# Side-chain chemistry at a minibinder interface with D-lactate dehydratase

A protein surface rich in aliphatic side chains poses a chemical problem: with few charges to pair, a binder must match its shape while accommodating any backbone groups it buries. The site considered here, on D-lactate dehydratase from Tuberaceae, is such a surface, and its partner is an 87-residue helical minibinder. All structures and binding changes come from computational assessment of each mutant's predicted interface, not from measurement.

Target sequence: MVILFFNRFVLSRGVKIVPDVQSLDPEAQLPDLIVLPGGAPGAKTFEESDAVARLIDRARKEGVYIGAICAATKALVRFGAEGGWKARVTSHPSVQEAVVKAGWEYAQDKVVLDGKVITSRGPGTSLLFALTLVETLCGRERREEVEAPMITASEL

Starting binder: GKRLAAALALGDAWLDPDEMLELLEEMAEDEEFKEEAKQVKKFVKKYKKSPDKDPDDLAIVMIIVIIIFFAYYNDDDDDDDDDDDDG

This is the structural model for those sequences.
Amino acid sequence: MVILFFNRFVLSRGVKIVPDVQSLDPEAQLPDLIVLPGGAPGAKTFEESDAVARLIDRARKEGVYIGAICAATKALVRFGAEGGWKARVTSHPSVQEAVVKAGWEYAQDKVVLDGKVITSRGPGTSLLFALTLVETLCGRERREEVEAPMITASEL
Amino acid sequence: GKRLAAALALGDAWLDPDEMLELLEEMAEDEEFKEEAKQVKKFVKKYKKSPDKDPDDLAIVMIIVIIIFFAYYNDDDDDDDDDDDDG
């Protein structure tokens, strides 16, 4: 199981999380899931990257799962326009207008699954988004094992 | 410094479970995430003690920790609109 995430920042303890957008190998073997994490700067980085666009195009053609959360859903809209596809999605409210304007179906659920495209809204839905990805990749029993020691289930 | 992105892309370069716990402790300082960070720490500690460290278990922990972390850190633009101060 291989999952691709993109973002960069430096933690206060000197641990670096470096998204590999600029060094992304465009011919790399496709993972089982590609996740575009949120934030407006991240979404802009994804939109501007030819390597990410090519990777998403390949992923769509080969049936790879694609996840996006928060503002990152806007990048999917741009990739879909170029690749000739749409999906039913959600996003951070700040990019809802862009999604609807592109003719995509928009839902206000915390997590939206449409085939191989899985989207969510923001920090308040990020744990549910992650658990949904676990369920999709590993099955409901695994998700329940992961979720059981957490208190998130109090909200059902 | 490319461990997290490479680990997520290839599944062969992981955050150490101790590094995951440190990240979650930093996240727990955020009131919005405090309780969730504590619960995810329990899962990481359970994984760390597991005798059967299935690579998929590590990937699951990585999904949860990283998605939550990126969602919070990449959401700092929400605070920029409050304080365009010059200092």

Each mutant is built on the template, the best binder so far, and every mutated residue belongs to the binder.

## Helix 3 and the adjoining loop

The first mutant has isoleucine in place of Val40, a helix 3 residue resting against target Met150. It is predicted to underperform the template, which is retained. No reliable pose emerges, so crowding by the extra carbon is only a possible explanation.

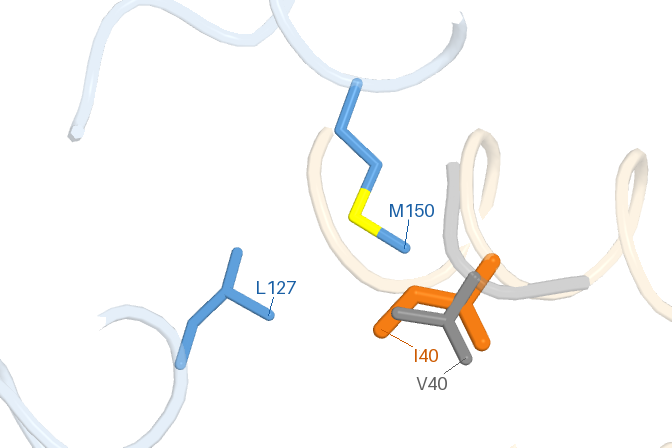
Isoleucine (orange) in place of binder Val40 (gray), with target Leu127 and Met150 (blue). Only one of the repeated predictions is pictured each time, with dashes for its possible hydrogen bonds; only those that persist from model to model count as bonds in the text.

The next combines isoleucine in place of Glu32, a loop residue grazing target Pro123, with lysine in place of Gln39, which contacts target Met150. The modelled interaction gains strength, and this mutant becomes the template. Ile32 makes no lasting contact, while Lys39 spans target Leu127 and Met150. Lysine's long hydrocarbon stem may suit that patch, although neither mutation is tested alone.

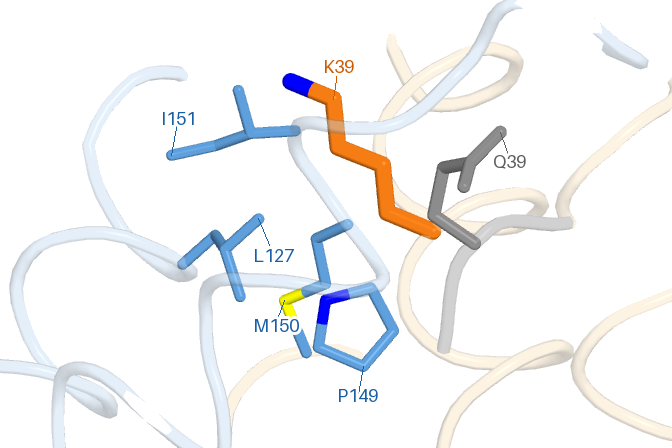
Lysine in place of binder Gln39, with target Leu127, Pro149 and Met150.

## The periphery

Glutamate in place of Ala9 alters a helix 1 position with no regular target partner. Predicted binding stays about where it was, and the mutation is dropped. Glu9 only brushes target Pro19, probably too lightly to matter.

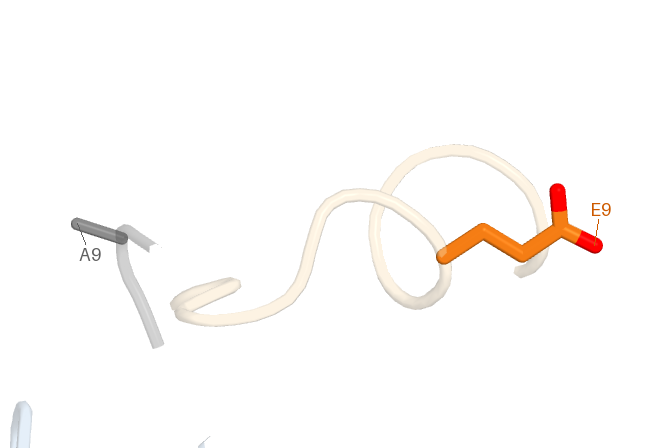
Glutamate in place of binder Ala9, with the old binder superimposed on the new pose.

In helix 4, glycine in place of Asp75, which meets target Pro123, accompanies glutamate in place of Asp78, which has no stable contact. The modelled binder appears to match the template, and neither mutation is kept. Neither new residue engages the target, suggesting that the Asp75 contact contributes little.

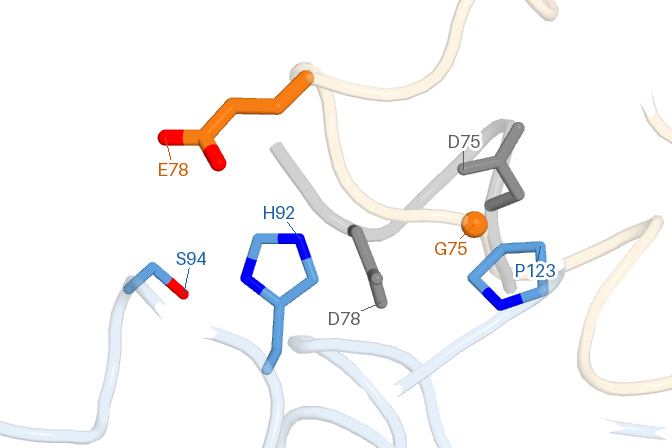
Glycine in place of binder Asp75 and glutamate in place of Asp78, with target His92, Ser94 and Pro123 and the old binder superimposed.

Asparagine in place of Trp14 changes a loop residue that makes no persistent target contact. The computed interaction strengthens, and the mutation is carried forward. Asn14 also lacks a partner, but the pose shifts: binder Ala59 now meets target Leu11 and Ser12, and binder Ile60 reaches the same leucine. The benefit is presumably indirect, arising from how helix 4 sits.

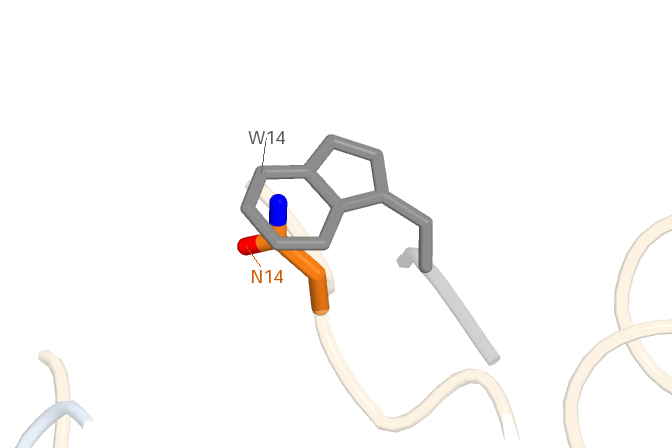
Asparagine in place of binder Trp14, with the old binder overlaid on the new pose.

## The nonpolar faces of helices 3 and 4

Tryptophan in place of Ile64 alters a helix 4 residue lying against target Ala130 and Val134. Predicted binding shifts very unfavorably, and the template stands. The mutant cannot be placed with confidence; the indole ring is plausibly too large to fit against this target helix.

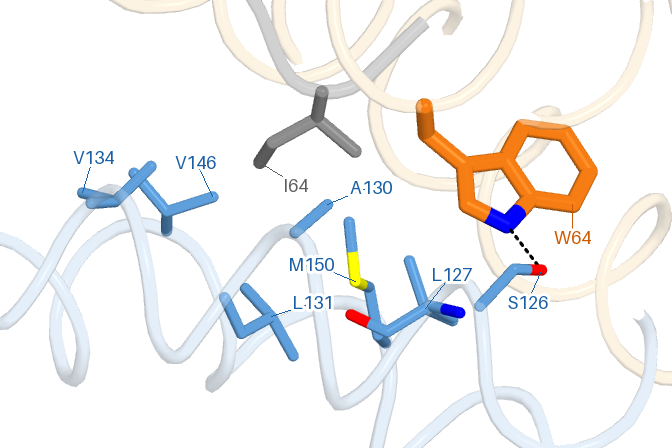
Tryptophan in place of binder Ile64, with target residues including Leu127, Ala130 and Val134.

Leucine in place of Phe43 removes a helix 3 ring that touches target Val146 and Pro149. This binder is predicted to outbind the template and replaces it. Leu43 contacts target Val146 and Met150, and binder Lys39 gains a salt bridge to target Glu155. A smaller aliphatic side chain may let the helix settle more snugly.

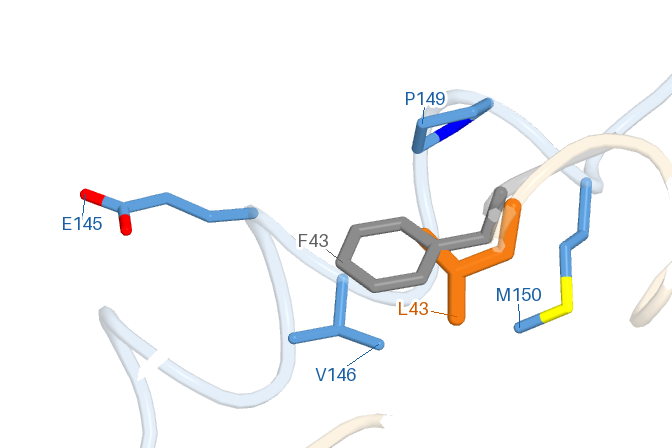
Leucine in place of binder Phe43, with target Glu145, Val146, Pro149 and Met150.

One turn along, isoleucine stands in place of Lys46, which leans on target Pro149. The modelled interaction keeps roughly its strength, so lysine stays. Ile46 touches the same proline, suggesting that either side chain supplies enough hydrocarbon.

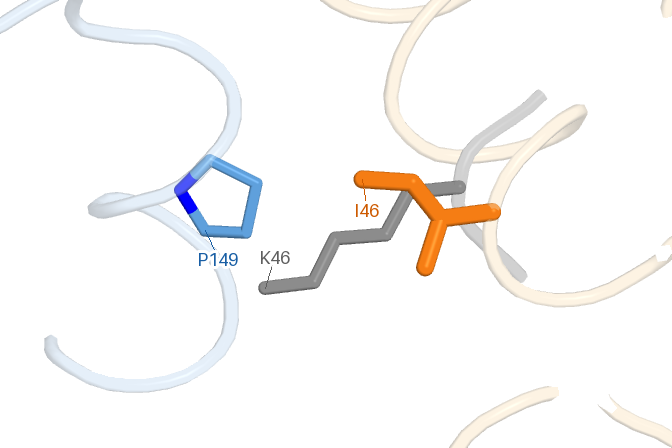
Isoleucine in place of binder Lys46, beside target Pro149.

Valine in place of Phe70 changes a helix 4 residue that contacts target Val2, Leu4, Ile17 and Pro37. The mutation leaves predicted binding essentially unchanged and is not adopted here. Val70 reaches only target Val2 and Pro37, so the ring's wider coverage seems dispensable.

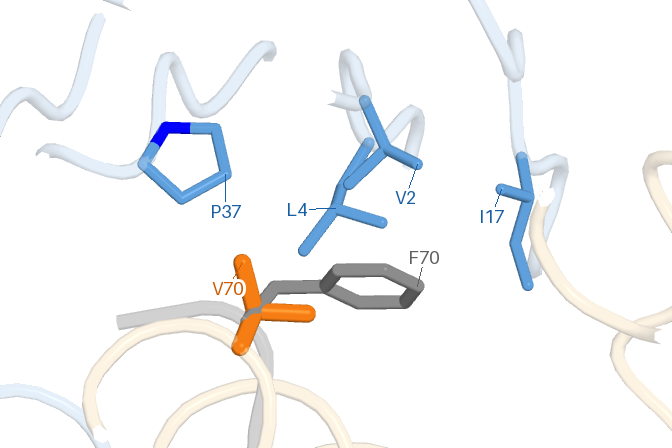
Valine in place of binder Phe70, with target Val2, Leu4, Ile17 and Pro37.

## Helix 4 beside the target's loops

The next mutant combines valine in place of Phe70 with glycine in place of Asp12, leucine in place of Ile68 and glutamine in place of Ala71. In the template, Phe70 has the contacts just described, Asp12 skims target Ile17, Ile68 rests on target Ser126 and Leu127, and Ala71 lightly touches target Pro37, Ile69, Pro123 and Ser126. The modelled binder appears to outbind the template, and all four mutations are kept.

Gly12 has no lasting contact, Leu68 keeps its predecessor's partners, and Val70 again meets target Val2 and Pro37. Gln71 lies against target Ile69 and Ser126 and hydrogen-bonds to the backbone of target Gly38. Elsewhere, binder Glu36 gains hydrogen bonds to the target backbone at Ser126 and Leu127, and binder Lys42 meets target Pro149. Binder Lys39 loses its salt bridge, and binder Ile63 leaves target Val15. The new hydrogen bonds may outweigh these losses, but no single mutation can be credited.

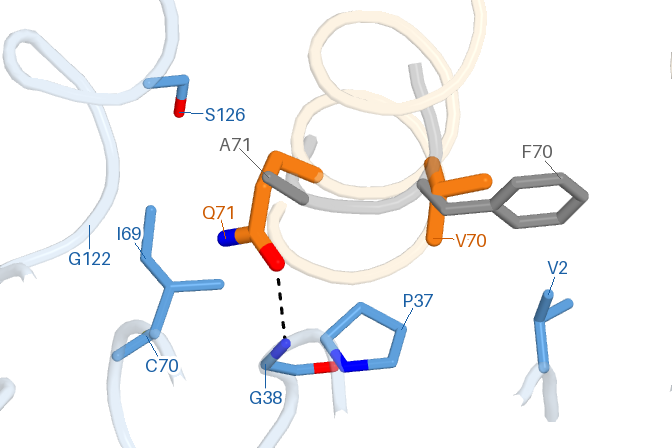
Glutamine in place of binder Ala71 and valine in place of Phe70, with target residues including Val2, Pro37, Gly38, Ile69 and Ser126.

Glutamate in place of Asp77 lengthens a helix 4 side chain with no consistent target partner. The computed interaction holds at about the same strength, and the template is unchanged. Glu77 keeps the charge and is likewise unengaged, which probably explains the result.

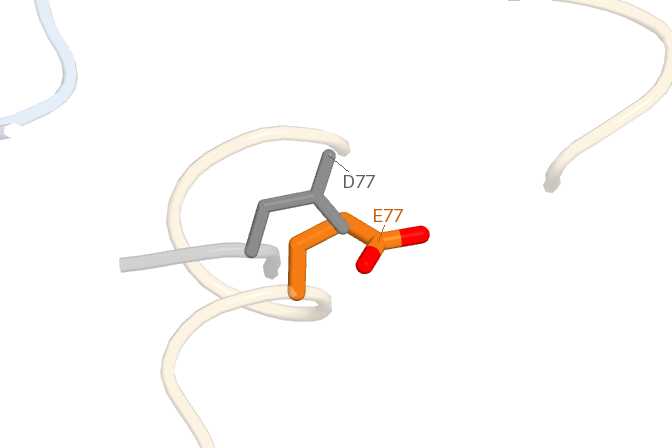
Glutamate in place of binder Asp77, with no target residue near enough to show.

## Around the target's helices

Methionine in place of Lys39 is paired with phenylalanine in place of Ile60. Lys39 covers target Leu127 and Met150, while Ile60 sits among target Leu11, Val134, Cys138, Arg142 and Val146. The pair shifts predicted binding unfavorably and is discarded. Met39 retains both partners, but Phe60 loses target Leu11, and binder Ile64 loses target Val134. The ring may disturb neighboring packing, although removing lysine's charge could also contribute.

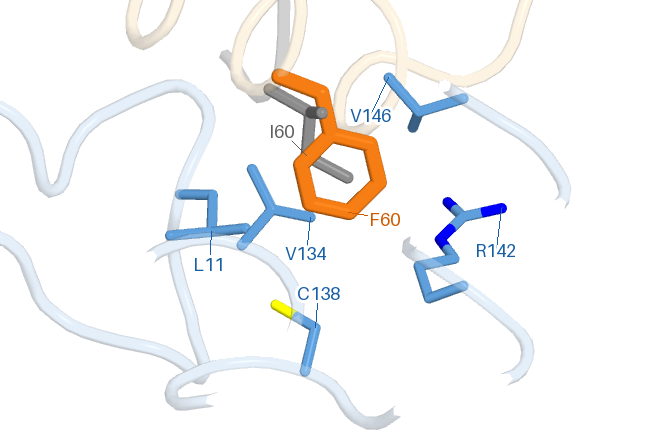
Phenylalanine in place of binder Ile60, with target Leu11, Val134, Cys138, Arg142 and Val146.

Another mutant carries lysine in place of Ala9, arginine in place of both Gly11 and Lys39, and alanine in place of Lys42. Ala9 and Gly11 graze target Pro19 and Ile17 respectively; Lys39 contacts target Leu127 and Met150, and Lys42 target Pro149 and Met150. The binder is expected to roughly match the template, which remains. Lys9 settles against target Pro19 and Arg39 adds a hydrogen bond to target Ser154, whereas Arg11 finds no partner and Ala42 keeps only target Pro149. Gains and losses may cancel.

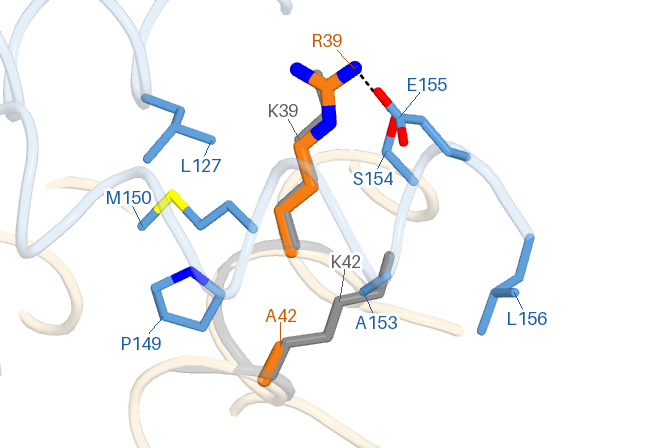
Alanine in place of binder Lys42 and arginine in place of Lys39, with target residues including Leu127, Pro149, Met150 and Ser154.

Glutamine in place of Glu36 neutralizes a helix 3 residue that touches target Gly124 and Leu127 and hydrogen-bonds to the target backbone at Ser126 and Leu127. The predicted interaction gains strength, making this mutant the template. Gln36 preserves those contacts and adds a hydrogen bond to the backbone of target Pro123, while binder Ala9 now rests on target Pro19. The likely reason is that an amide, unlike a carboxylate, can donate to a carbonyl as well as accept from backbone NH groups.

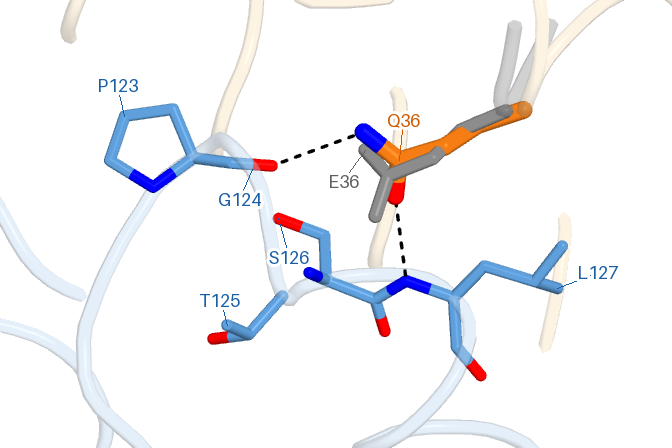
Glutamine in place of binder Glu36, with target Pro123 through Leu127.

Tryptophan in place of Val40 changes a residue that now lies against target Leu127. Modelled binding shifts sharply for the worse, and valine stays. Trp40 hydrogen-bonds to the backbone of target Val146, but in a different pose. Together with the isoleucine mutant, this suggests little room for anything larger than valine.

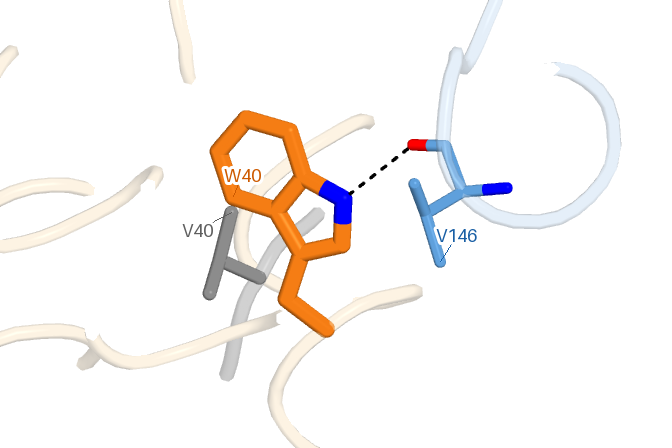
Tryptophan in place of binder Val40, with target Val146 and the old binder overlaid on the new pose.

## The whole interface

The best design is the template that acquired Gln36. Its interface is modelled with confidence, and it is predicted to bind far better than the starting binder. It also carries Gly12, Asn14, Ile32, Lys39, Leu43, Leu68, Val70 and Gln71.

Final binder: GKRLAAALALGGANLDPDEMLELLEEMAEDEIFKEQAKKVKKLVKKYKKSPDKDPDDLAIVMIIVIILFVQYYNDDDDDDDDDDDDG

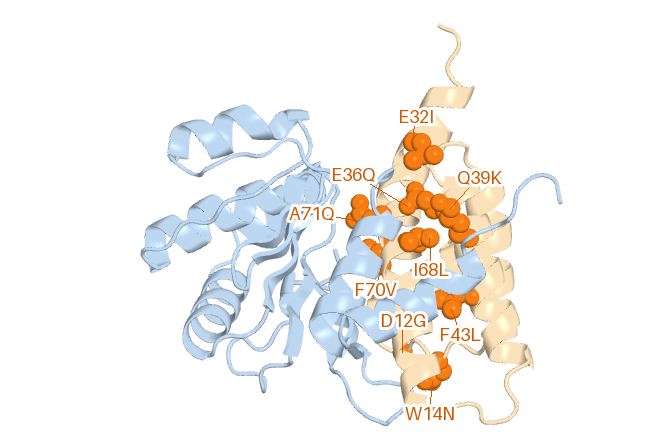
The final complex, with the target pale blue, the binder pale orange and the side chains that differ from the start as orange spheres.

The predictions favor an aliphatic core on binder helices 3 and 4: Val40 against target Leu127, Leu43 against target Val146 and Met150, and isoleucines at 60, 64 and 67 along the target helix running through Ala130 and Cys138. Beside this core, they favor amides that reach the target backbone, clearly at binder position 36 and possibly at 71. Binder Lys39 lays a long stem across nonpolar surface, and binder Asp57, never varied, pairs with target Arg142. Binder positions 9, 46, 70, 75, 77 and 78 tolerate the substitutions tried. What the predictions disfavor is added bulk in the core: larger residues at binder position 40, tryptophan at 64 and, less certainly, phenylalanine at 60.